Interviewer: A lone tyrosine sits among the leucines and glutamates of a helical site on our target, the exodeoxyribonuclease 7 small subunit from Propionivibrio.

The target's sequence is: MAKPTSSTPETTPADADIPVADLSFEVALSELERLVRTMEEEQLPLETAIAAYRRGSELLGHCQQLLKEAEHKVQALENGILRDLDAPHGETR

The starting 93-residue minibinder is: SLVERVRELLELVERGESPRRVFAEIFDLAAASESDEDARAAFREVFRFAYGSPRPFLPLAAIAVFARKALDLGGNERLLRLIRQGHEDVLNE

This is the structural model for those sequences.
Amino acid sequence: MAKPTSSTPETTPADADIPVADLSFEVALSELERLVRTMEEEQLPLETAIAAYRRGSELLGHCQQLLKEAEHKVQALENGILRDLDAPHGETR
Amino acid sequence: SLVERVRELLELVERGESPRRVFAEIFDLAAASESDEDARAAFREVFRFAYGSPRPFLPLAAIAVFARKALDLGGNERLLRLIRQGHEDVLNE
């Protein structure tokens, strides 16, 4: 049984310690959603709000890059399939 | 026009409506549009509004809502691309 719970406790108040670039898209998106919810629903002390904004800006940039990568993956698969379907008749219309 | 409707919805955020709920409604309008130009413009209007606001979480919220909803609609490549392009349109202004 390797470290069954060691990764979980470190995600709460120490989220700023996890490099944003190491987060998967789903994890980064989920963290961004949670941060936004907290910032919208709570009045944060000034220092906490500044830290949340910095973390959120990093998550924003990371999610933008991952969104671009996800778009390319889906587009490449569709292009491969569509090329096979479209190639015989692509110029006839 | 879709953009005029989007601007009316964004005024609700200024009046205190939840940004996440308003952005979700705008996503639904943009996703229902068959015009890529109109949908891209709708996303662009949201990002222009968000980056122009003094509230620092609004761009984060727009990305989180749009990305989540596009993925929940089956990872729609068209919508992911239009969201990214609308966002880039504002960043390049």

What are your answers based on?

Designer: All structures and binding effects here are computed predictions, not laboratory measurements.

Interviewer: What is the expected outcome of the binder substitutions L71Y/L80F?

Designer: Probably unchanged binding. Y71 still lies against target F25 and adds a hydrogen bond to target E26, while F80 keeps the contact with target L67. Binder H87 loses target Q64, possibly offsetting any gain. The start remains the running best.

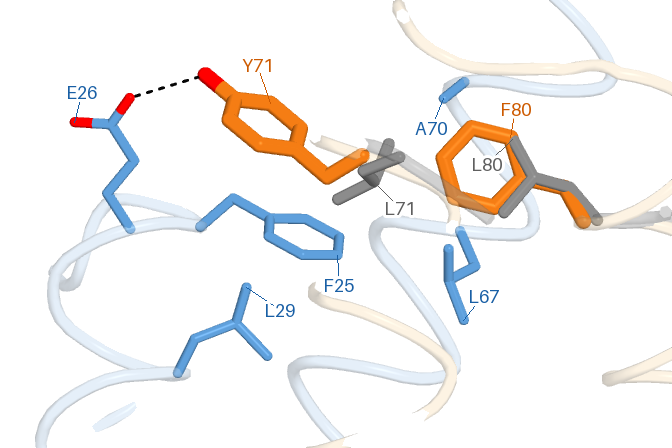
L71Y/L80F near target F25, E26 and L67, with old side chains gray, new ones orange and target residues blue. Here and below, any dashes link polar atoms that lie close in one sampled model; the text follows the consensus of the predictions, so the two can differ.

Interviewer: I need a binder at least as good as the running best. Does L60Y/R68A clear that bar?

Designer: No, it is predicted to fall short, and has no reliable pose. Alanine cannot make binder R68's salt bridges to target E26 and E33. Tyrosine also brings a hydroxyl to the nonpolar patch around target L32 and L60, so either substitution could be responsible.

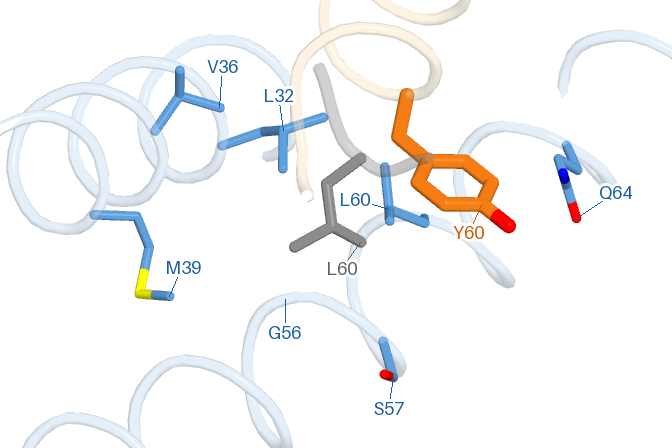
L60Y near target L32, G56 and L60.

Interviewer: Pick the word for F57R/L71K: stronger or weaker?

Designer: Weaker, in the prediction. Binder F57 originally rests on target M39 and E40, and binder L71 on target F25. Charged replacements may sacrifice that packing, though the mutant's placement is uncertain.

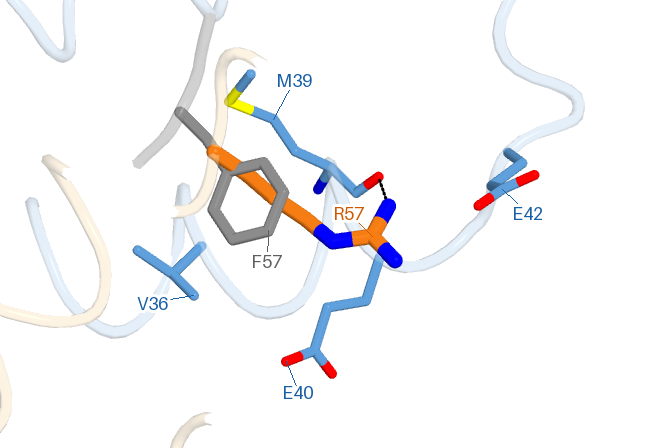
F57R near target M39 and E40.

Interviewer: Would P59L/R68Q hurt the binder's grip?

Designer: Yes, it is expected to weaken binding, with no dependable pose. Binder P59 only grazes target L60, whereas neutral glutamine gives up R68's salt bridges. Suspicion again falls on losing that arginine, but neither mutant isolates it.

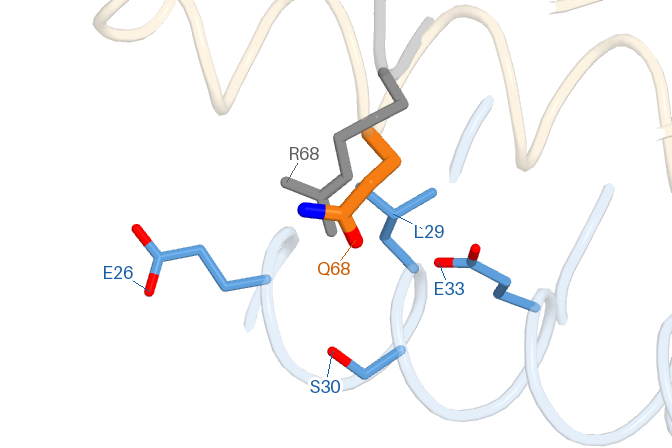
R68Q near target E26, S30 and E33.

Interviewer: What should we expect from P19R/R20F?

Designer: Probably diminished binding. In the binder's second helix, P19 touches target E40, and R20 pairs with target E40 and E41. Moving the positive charge one position may spoil that pairing, but the new geometry is unclear.

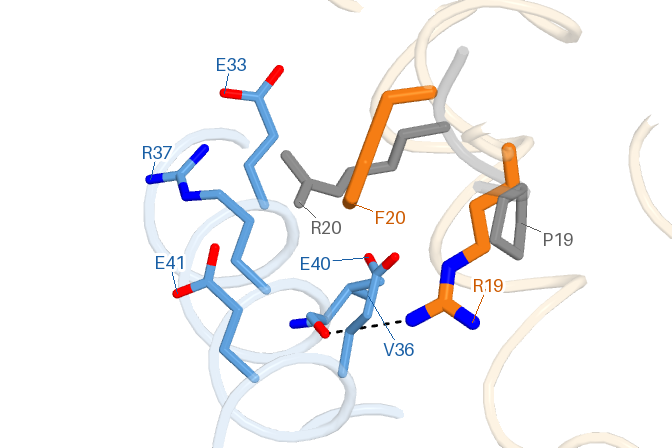
P19R/R20F near target R37, E40 and E41.

Interviewer: Does A64K/L80K at least match the running best?

Designer: No, its predicted binding falls short. Binder A64 sits against target L32 and E33, and binder L80 against target L67. No trustworthy pose emerges, perhaps because charged lysines are costly to bury there.

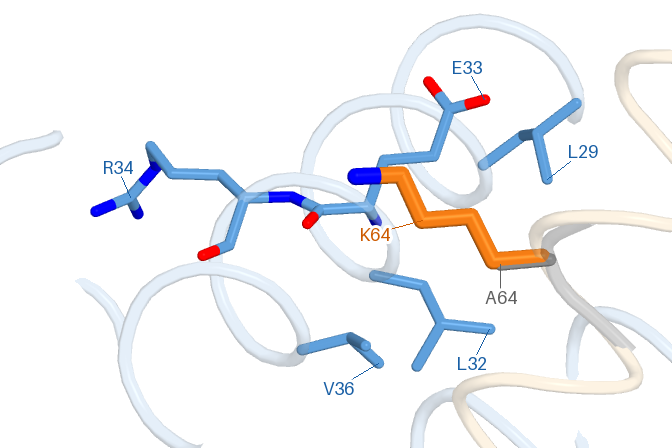
A64K laid onto the earlier design's pose, near target L29, L32 and E33.

Interviewer: Is R20H/L91R stronger or weaker?

Designer: Weaker, as modelled, and its position on the target is unresolved. Histidine is shorter than arginine and mostly neutral, so it probably forfeits the salt bridges to target E40 and E41. Binder L91 hardly reaches target Q64, although its replacement could matter too.

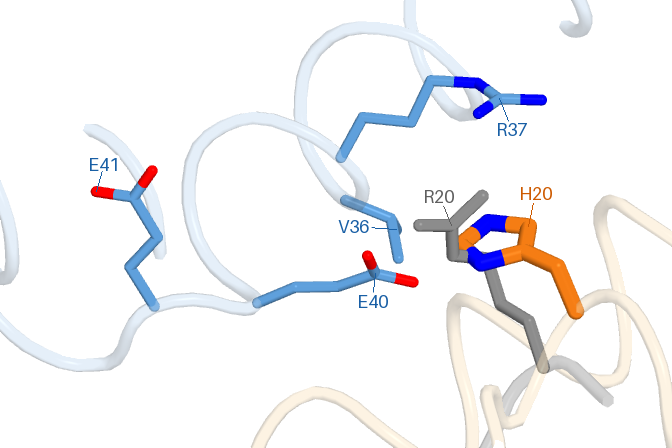
R20H near target R37, E40 and E41.

Interviewer: Would S18A/A64V loosen the grip?

Designer: Yes, the prediction is weaker binding. Alanine removes the hydroxyl from binder S18, a loop residue that hydrogen-bonds to target E40, and branched valine may crowd target L32 and E33. Without a reliable pose, both explanations are tentative.

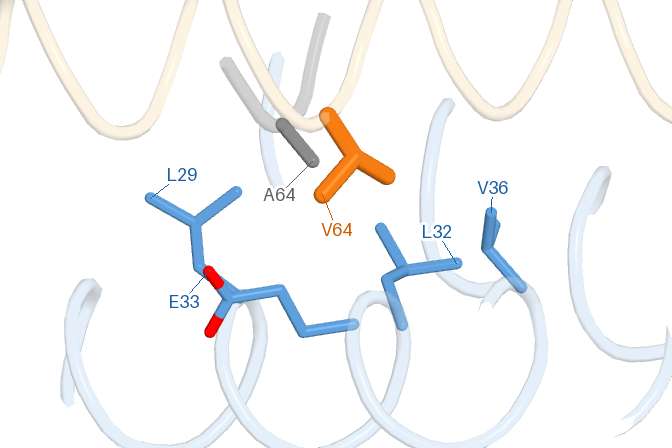
A64V near target L32, E33 and V36.

Interviewer: What is the expected outcome of L60F/K69H?

Designer: Probably improved binding. In the binder's fourth helix, F60 keeps leucine's contacts with target L32, G56 and L60 and also reaches M39 and S57. Glycine has no side chain, so the ring plausibly fills space beside target G56. Binder position 69 makes no lasting contact before or after, which points to F60 without proving it. Both substitutions enter the running best.

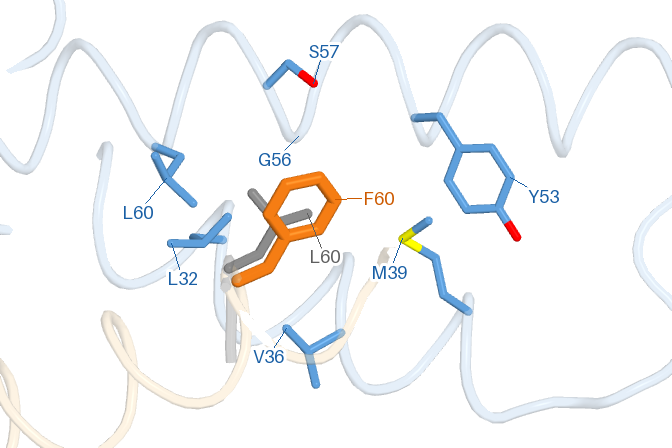
L60F near target L32, M39, G56, S57 and L60.

Interviewer: Does G75V/R81Y clear that new bar?

Designer: No, it is computed to fall short. Y81 leans on target E71, which the arginine only brushes, and binder position 75 stays off the interface. The contacts don't explain the decline, though the binder's loop may need glycine's flexibility.

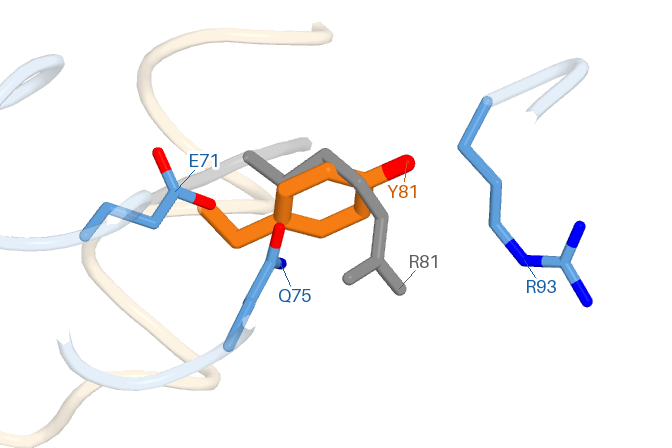
R81Y near target E71 and Q75.

Interviewer: Which word fits A64L/R84N, stronger or weaker?

Designer: Weaker, by prediction. Binder L64 adds contacts with target L29 and E33, and binder R20 gains a salt bridge to that glutamate. However, N84 offers just a hydrogen bond to target E71, where arginine makes a salt bridge and also lies along target Q64 and K68. Binder H87 loses its hydrogen bond to target Q64, and binder F57 leaves target V36. The losses seem to outweigh the gains.

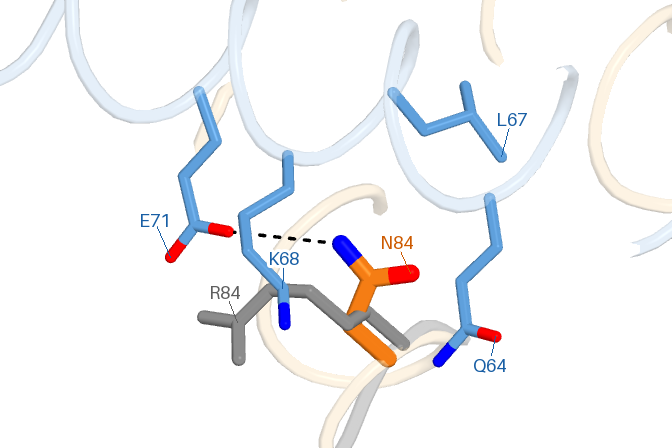
R84N near target Q64, K68 and E71.

Interviewer: Would I63F/L71E hurt the grip?

Designer: No, it is predicted to improve it greatly. Binder I63 touches target L32 and L60, while F63 spans target L60, C63 and L67, a nonpolar stretch that seems to suit a broad ring. Binder E71 retains leucine's contact with target F25, though binder F57 loses target V36. The ring is the likelier cause, but the substitutions come together, and both join the running best.

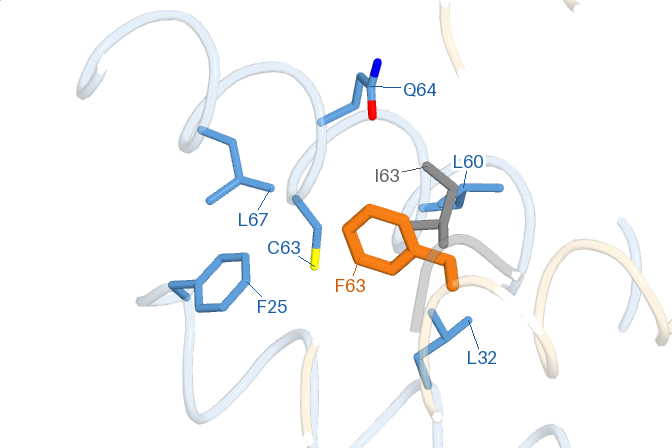
I63F near target L60, C63 and L67.

Interviewer: What is the likely result of R20M/F57H?

Designer: Predicted binding is about unchanged. M20 trades the salt bridges to target E40 and E41 for contact with target V36. H57 stays against target M39 and E40 and hydrogen-bonds to the latter, while binder F63 gains target F25. These additions may compensate, but the running best stands.

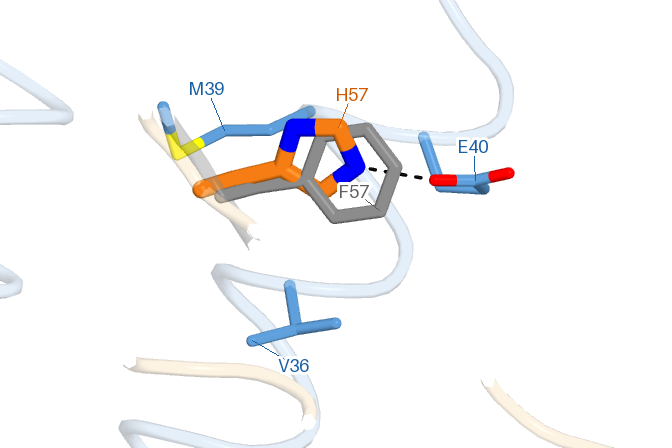
F57H near target M39 and E40.

Interviewer: Is S35D/R84Y at least as good as the running best?

Designer: Yes, a predicted match, though it isn't adopted. Y84 preserves the packing along target Q64, L67, K68 and E71, with a hydrogen bond replacing the salt bridge to that glutamate. Coverage may matter more than charge here. Binder position 35 has no stable target contact either way.

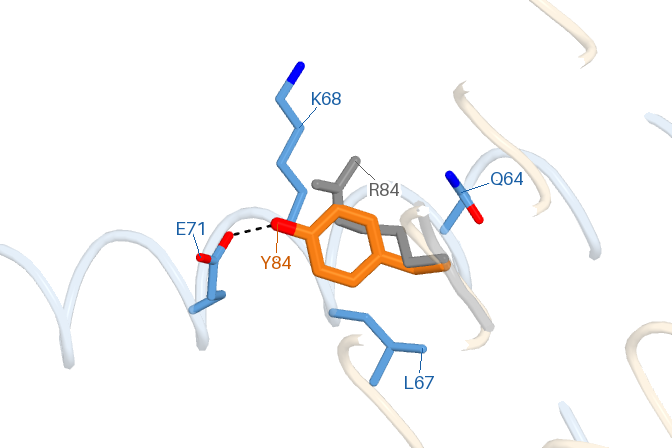
R84Y near target Q64, L67, K68 and E71.

Interviewer: Stronger or weaker for A64S/E71R?

Designer: Neither, the two are modelled as about equal. S64, still small, keeps target L32 and adds E33. R71 stays on target F25 and forms a salt bridge with target E26. Water competes for such pairs, which may be why the running best holds.

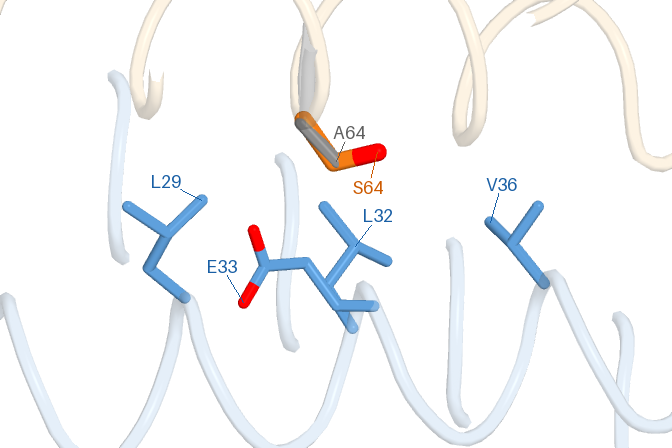
A64S near target L32 and E33.

Interviewer: Would G52R/E71L weaken the hold?

Designer: No, binding is expected to hold steady, so neither is kept. Binder position 52 remains without a steady partner, the restored leucine touches target F25 as glutamate does, and binder F63 also reaches F25. This reversal supports F63 as the source of the earlier large gain.

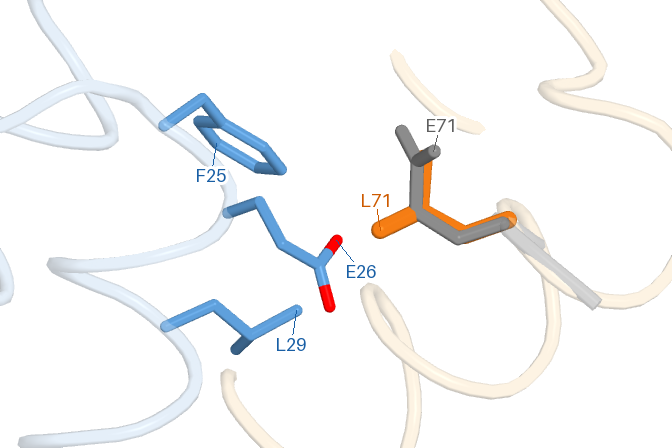
E71L near target F25, E26 and L29.

Interviewer: What do you expect of E77V/R84E?

Designer: Probably unchanged binding, leaving the running best in place. V77 loses a glancing contact with target V74. E84 gives up target E71 but still lies along Q64, L67 and K68, and both it and binder E88 gain hydrogen bonds to target Q64. The salt bridge appears replaceable.

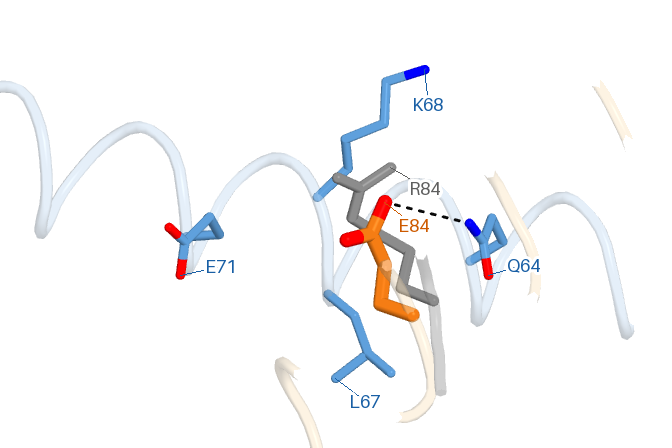
R84E near target Q64, K68 and E71.

Interviewer: Does Y51W/P56A meet the bar?

Designer: Yes, it is predicted to match the running best without displacing it. W51 settles against target L60, which tyrosine only skims, A56 keeps proline's contact with target Y53, and binder F63 adds target F25. The extra packing brings no evident benefit.

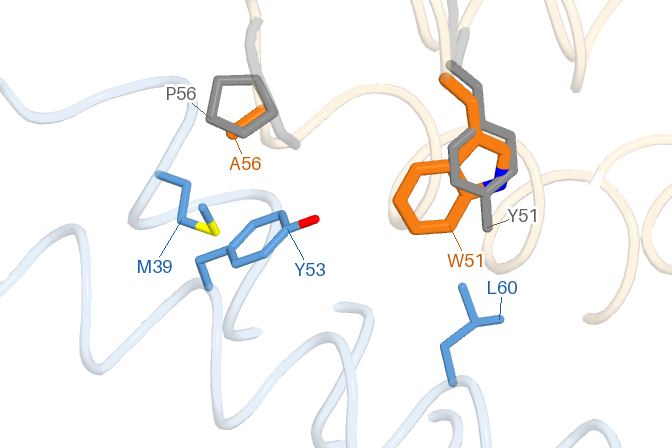
Y51W/P56A near target Y53 and L60.

Interviewer: Which design is best overall?

Designer: The one carrying L60F/I63F/K69H/L71E. It is predicted to bind far better than the start, with a confidently modelled interface.

Its sequence is: SLVERVRELLELVERGESPRRVFAEIFDLAAASESDEDARAAFREVFRFAYGSPRPFLPFAAFAVFARHAEDLGGNERLLRLIRQGHEDVLNE

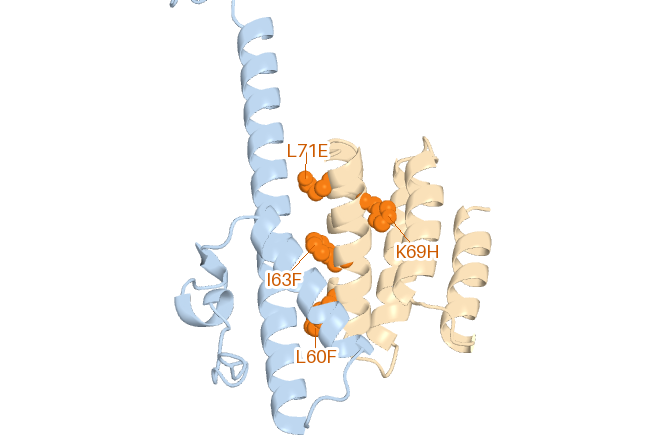
The final complex, with the target pale blue, the binder pale orange and the L60F/I63F/K69H/L71E side chains as orange spheres.

Interviewer: What does this target want from a binder?

Designer: The predictions favor nonpolar rings on the binder's fourth helix: F60 beside target G56 and M39, and F63 across target L60, C63 and L67. Each arrives with a second substitution, so their credit is inferred. Around them, the favored binder keeps a small residue at 64, R68 facing target E26 and E33, and a side chain at 84 long enough to lie along target Q64 and K68, whether arginine, tyrosine or glutamate.

Near target M39 and E40, binder R20 with F57 fares about as well as M20 with H57, and binder position 71 accepts varied chemistry. Judging from paired substitutions, the things to avoid in the binder are bulk at 64, losing R68 or G75, shortening 84 to asparagine, and positive charge at 57 or 80.